# Side-chain swaps in a minibinder against a DUF3168 protein

The target is a DUF3168 domain-containing protein from Enterobacterales.

Target sequence: MILEAFTKYLESKGVGKIGKDLFCHYMPPKIPRGYLVMSPSDGIKIDSELKGYYQDIFPFMIRAESIGKVNQLSNVVMEHLSVRDIEINGVYFNLIQVITLPTIYPQNDGGSFEAGVVIEFSCYLK

Starting binder: RLRDDDLSSISFVGFLFKIALRRASRRLGDSPSAVRVARERAISWAVRQGGYSEEYARRDADRALQ

Predicted starting complex, target first:
Amino acid sequence: MILEAFTKYLESKGVGKIGKDLFCHYMPPKIPRGYLVMSPSDGIKIDSELKGYYQDIFPFMIRAESIGKVNQLSNVVMEHLSVRDIEINGVYFNLIQVITLPTIYPQNDGGSFEAGVVIEFSCYLK
Amino acid sequence: RLRDDDLSSISFVGFLFKIALRRASRRLGDSPSAVRVARERAISWAVRQGGYSEEYARRDADRALQ
Repeated sequence: MILEAFTKYLESKGVGKIGKDLFCHYMPPKIPRGYLVMSPSDGIKIDSELKGYYQDIFPFMIRAESIGKVNQLSNVVMEHLSVRDIEINGVYFNLIQVITLPTIYPQNDGGSFEAGVVIEFSCYLK
Repeated sequence: RLRDDDLSSISFVGFLFKIALRRASRRLGDSPSAVRVARERAISWAVRQGGYSEEYARRDADRALQ
């Protein structure tokens, strides 16, 4: 719900196509290039007093065949990772924000290079 | 706040480990238990979402501890 809404937002901005090079929850290892919106490993936190309000993070992965391509994809997506007051599929994001530049990591076991950023978000569900 | 210097500079699995450690430390404090929980969560996270092999994820998680 929340992850899917943010992923659809990125698709609407031309970041990629869901199921081809833009994923949430899982990115198959055979895919050499694209983006993954990750969910926190212990789940998105629930506020017991503010029902329908969520504030947490999305780890975000950028994968490509080379360091140069990771940089290129990073430059494309970073302008869309900070935005206020958008509504997608019943999710109202009052803030989505990235505050660090991507860090590029050594080649993974599939031969690709990856970068990571952390996206902070807050949103309401009715 | 995440600490950037050692964990996140080594590998993508190290990046996930740093995040998992910060989250585990909120509940368990700065403790060996928080490190053990975070390690297993980072490995599982890399495998289940990132498509990593378990062997590679464990190697990189253990390197991040050094």

All structures and binding outcomes here are computed predictions, and none has been measured.

## 1. F15→M

In the binder's first helix, F15 lies against target Y105, G116, V117 and V118. What happens with methionine there?

Predicted binding is about the same, so the starting design remains the current lead. M15 trades target Y105 for P59 and keeps the rest, suggesting that a flexible hydrophobic chain can cover this strand surface too.

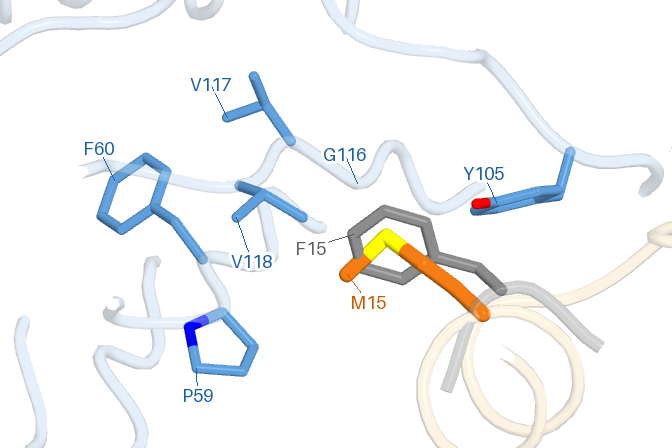
F15→M, with the old side chain in gray, the new one in orange, and target P59, Y105 and G116 to V118 in blue. Throughout, dashed lines are the polar contacts of just the one model drawn; some don't hold up in repeat predictions, and the text doesn't count them.

## 2. S11→I

Binder loop residue S11 only grazes target Y105 and P106. How does isoleucine compare?

It makes a far poorer predicted binder. The variant cannot be placed reliably on the target, so contacts offer no explanation, though the loop may have trouble accommodating the bulk.

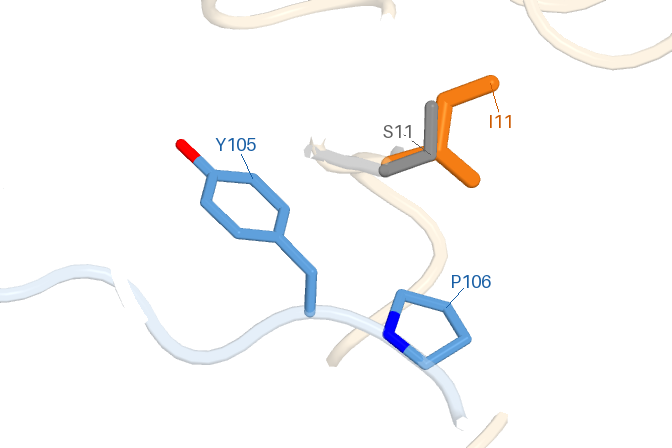
S11→I beside target Y105 and P106.

## 3. Q49→R

Q49, in the binder's second helix, touches target H25 and M38 and hydrogen-bonds to S39 and the M27 backbone. What does arginine do here?

The swap is predicted to destabilize the complex. R49 gains a hydrogen bond to the target's H25 backbone but loses those to S39, which glutamine's shorter, neutral amide probably suits better.

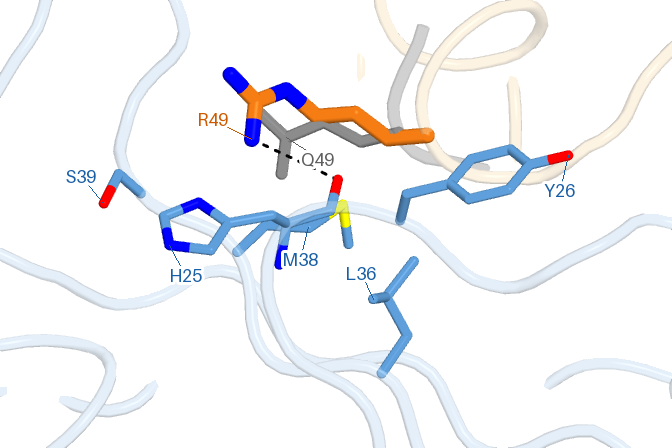
Q49→R among target H25, M38 and S39.

## 4. S11→F

Binder S11 sits at the fringe of target Y105 and P106. What if it becomes phenylalanine?

Predicted binding falls sharply. F11 rests on target P106, but binder F12 loses target A115 and G116, so the added ring may dislodge its neighbor.

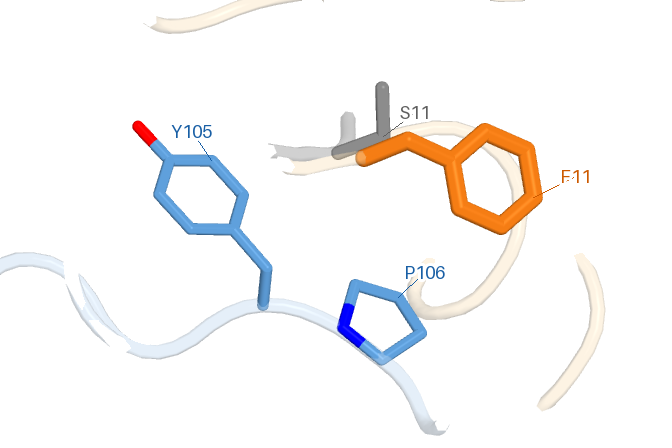
S11→F next to target Y105 and P106.

## 5. I19→H

I19, in the binder's first helix, contacts target P59 and V118. How does histidine fare?

This variant is a poorer predicted binder. H19 keeps target V118 but loses P59; a polar ring likely matches this nonpolar patch less well.

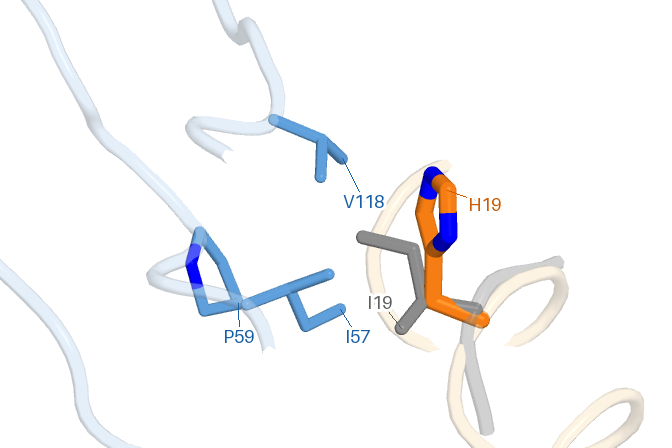
I19→H with target I57, P59 and V118.

## 6. R41→H

On the binder's second helix, R41 forms a salt bridge with target D42. What follows a swap to histidine?

Modelled stability hardly changes, and the current lead keeps R41. H41 touches and hydrogen-bonds to target S41, while binder R59 pairs with target D109, perhaps offsetting the lost bridge.

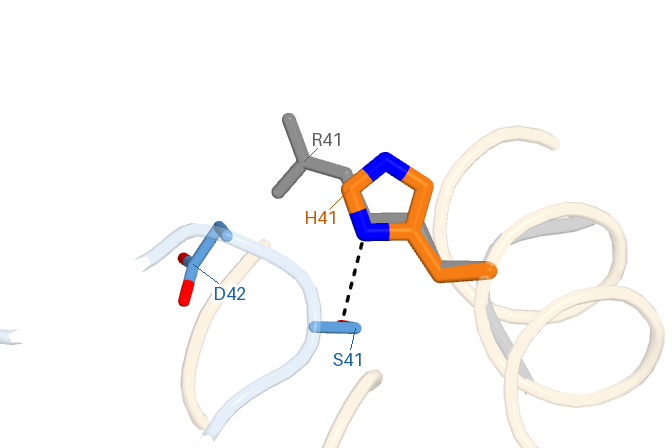
R41→H near target S41 and D42.

## 7. G50→A

G50, in the binder's second helix, hydrogen-bonds through its backbone to target R63. What does adding a methyl group do?

Alanine is predicted to stabilize the complex, and this variant becomes the current lead. A50 retains the bond and now meets target M61. The methyl probably fills a small hydrophobic gap, and alanine also favors a helix more than glycine does.

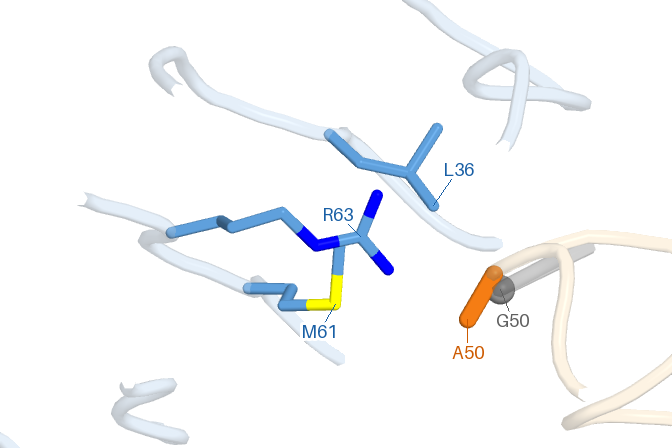
G50→A with target L36, M61 and R63.

## 8. I10→G

Binder loop residue I10 makes only glancing contact with target Y105 and P106. What happens without its side chain?

The result is a better predicted binder, so the current lead now carries G10 and A50. G10 is just as peripheral, although binder S53 makes a hydrogen bond to target D109. Local contacts do not explain the gain; glycine may let the loop bend more comfortably.

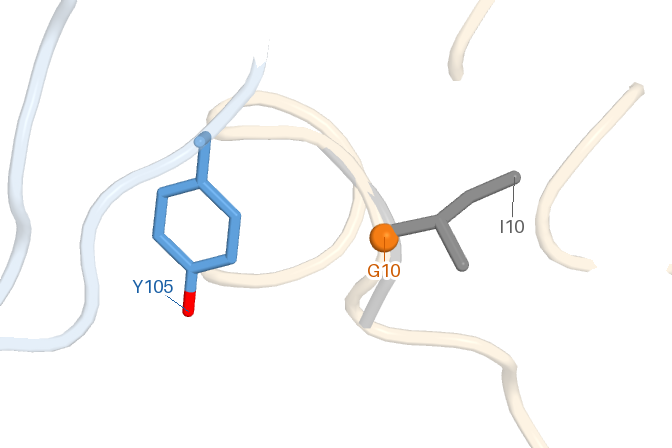
I10→G beside target Y105.

## 9. S11→Y

Now next to G10, binder S11 still only brushes target Y105 and P106. How does tyrosine fare?

It is predicted to destabilize the complex. Y11 leans on target P106, while binder F12, Y52 and S53 lose contacts with target G116, N108 and D109, respectively. As with isoleucine and phenylalanine, size seems the likely problem.

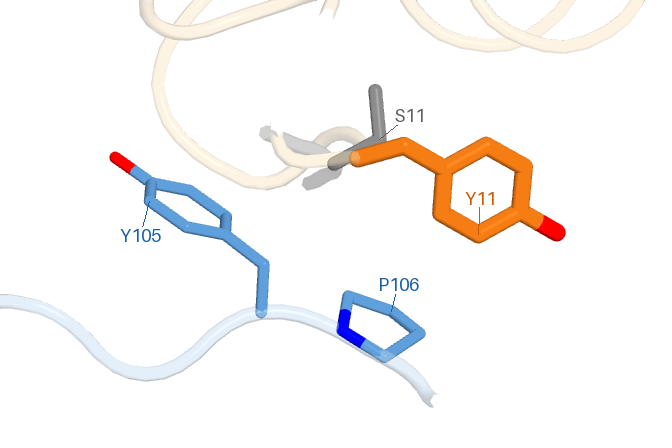
S11→Y alongside target Y105 and P106.

## 10. Q49→M

Binder Q49 combines packing against target H25 and M38 with hydrogen bonding to S39. What does the similarly sized methionine do?

Predicted binding weakens. M49 preserves the packing and the backbone bond to target M27, but makes no bond to S39, which suggests that the amide matters as well as the shape.

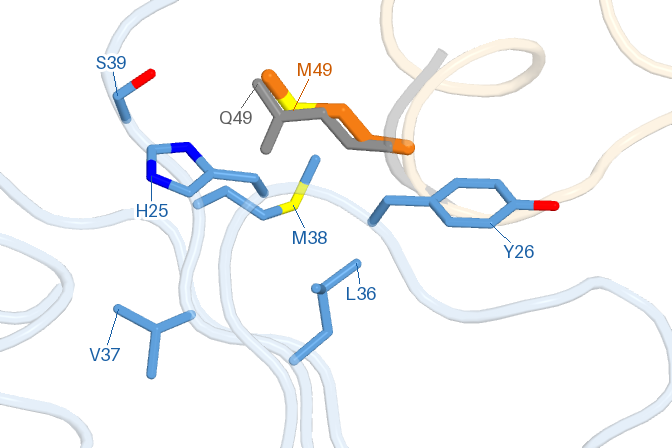
Q49→M among target H25, M38 and S39.

## 11. Q49→F

What if binder Q49, bordering target H25, M38 and S39, becomes an aromatic phenylalanine?

The modelled complex is less stable. F49 keeps the same contacts as methionine and likewise cannot bond to target S39 through its side chain. Binder F12 also loses target M38 and A115, possibly through crowding.

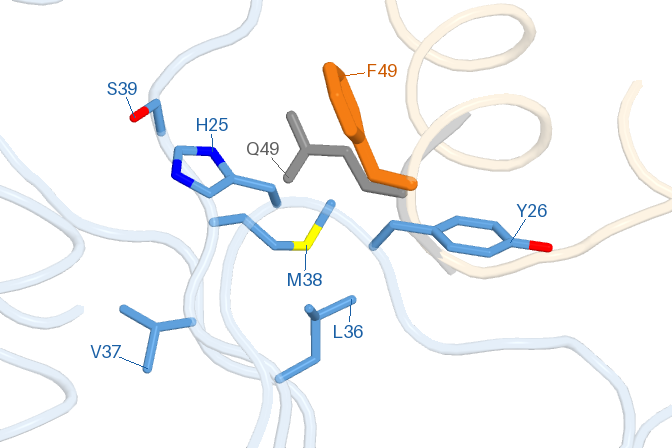
Q49→F with target H25, Y26, M38 and S39.

## 12. L16→F

L16, in the binder's first helix, rests on target M38. How does phenylalanine compare?

This swap is predicted to destabilize the complex greatly. F16 still reaches target M38, but binder F12 and W45 both lose it. The larger ring appears to displace neighbors that share this methionine.

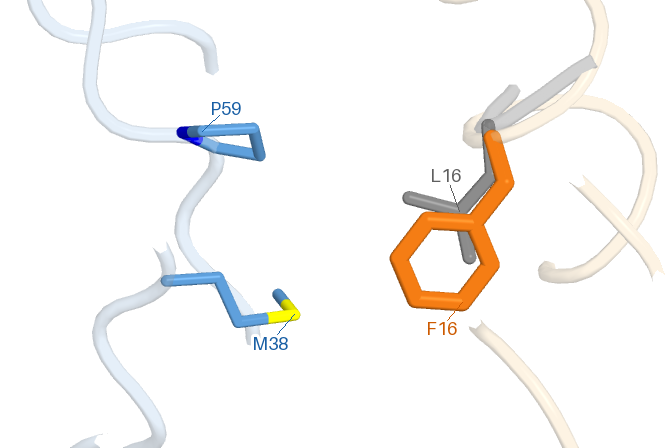
L16→F near target M38 and P59.

## 13. F15→I

Binder F15 spans target Y105 and the strand from G116 to V118. What happens with isoleucine?

A much poorer predicted binder results. I15 touches only target Y105. Phenylalanine and methionine both reach the strand, so the shorter, branched isoleucine probably lacks the necessary length.

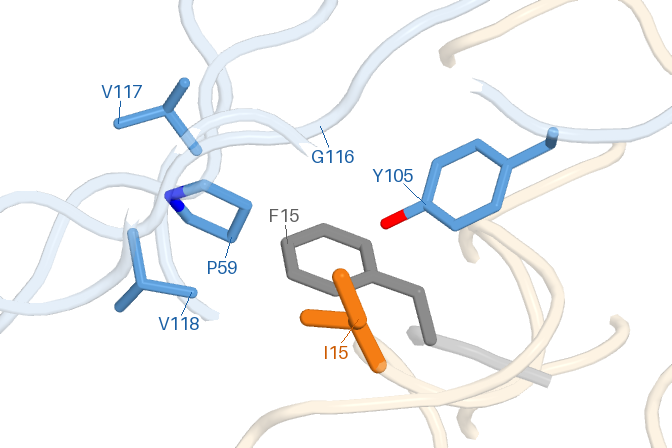
F15→I with target P59, Y105 and G116 to V118.

## 14. Y56→F

Y56, in the binder's third helix, lies against target N108 and D109 and hydrogen-bonds to the Q107 backbone. What does removing its hydroxyl do?

Predicted binding stays roughly level, and the current lead retains tyrosine. F56 keeps only target D109, implying that the hydroxyl's bond contributes little.

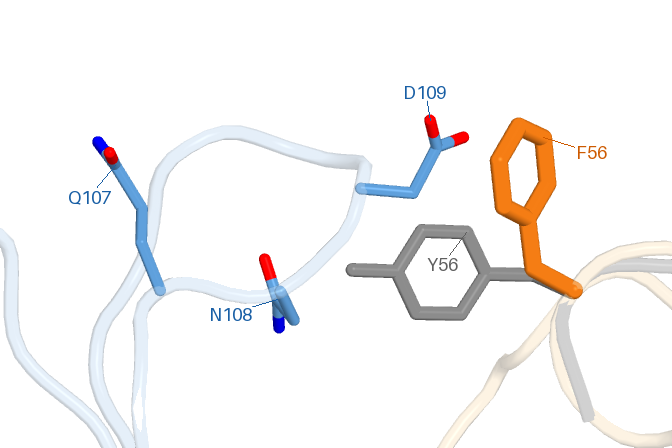
Y56→F beside target Q107, N108 and D109.

## 15. W45→Q

In the binder's second helix, W45 covers target M38, S39, P40, S41 and P59 and hydrogen-bonds to the S39 backbone. How does glutamine fare?

The swap is predicted to stabilize the complex and joins G10 and A50 in the current lead. Q45 keeps that hydrogen bond and still touches target M38 and S41. Binder Q49 shifts a bond from the target's S39 backbone to that of H25, and binder R41 trades its salt bridge with target D42 for packing. These contacts do not readily explain the gain, but a smaller polar side chain may fit this target loop with less strain.

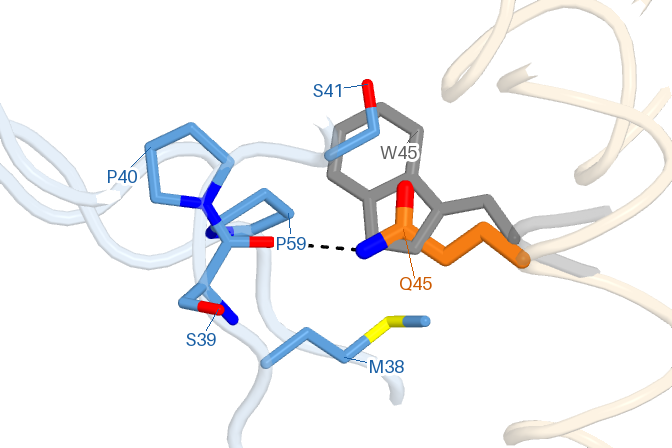
W45→Q with target M38 to S41 and P59.

## 16. A20→L

A20, in the binder's first helix, scarcely reaches target S41. What does leucine do there?

It gives a poorer predicted binder. L20 only skims target S41 and D42, while binder R41 loses its contact with S41. The extra bulk may obstruct a neighbor without adding useful packing.

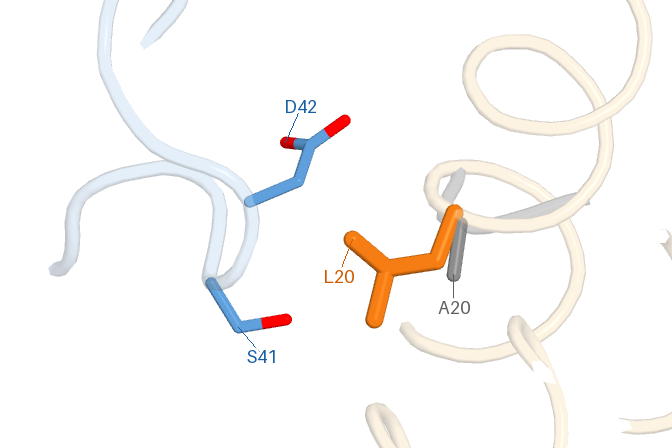
A20→L near target S41 and D42.

## What the target wants from a binder

The best design combines I10→G, W45→Q and G50→A, and is a far better predicted binder than the start.

Final binder: RLRDDDLSSGSFVGFLFKIALRRASRRLGDSPSAVRVARERAISQAVRQAGYSEEYARRDADRALQ

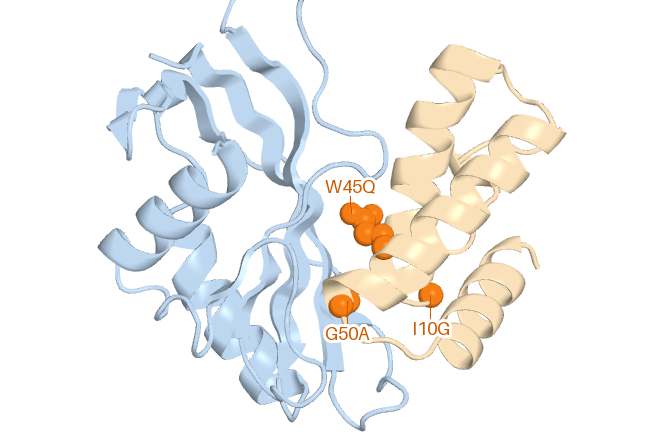
The whole final complex, with the target in pale blue, the binder in pale orange and the side chains that differ from the start as orange spheres.

The predictions favor a hydrophobic face of binder F12, F15, L16 and I19 against the target's strands and M38. Position 15 needs the reach of phenylalanine or methionine, 16 prefers leucine to phenylalanine, and 19 prefers isoleucine to histidine. Binder R23 adds salt bridges to target D42 and D56, though neither it nor F12 is varied here.

On the binder's second helix, the predictions favor glutamine at 45 and 49, where amides can bond to target loops, and alanine at 50 against target M61. Histidine at 41 and, in the third helix, phenylalanine at 56 are tolerated.

At the edge of the interface, small binder residues are predicted to do best: glycine at 10, serine at 11 and alanine at 20. Bulky side chains are best avoided there, especially at 11.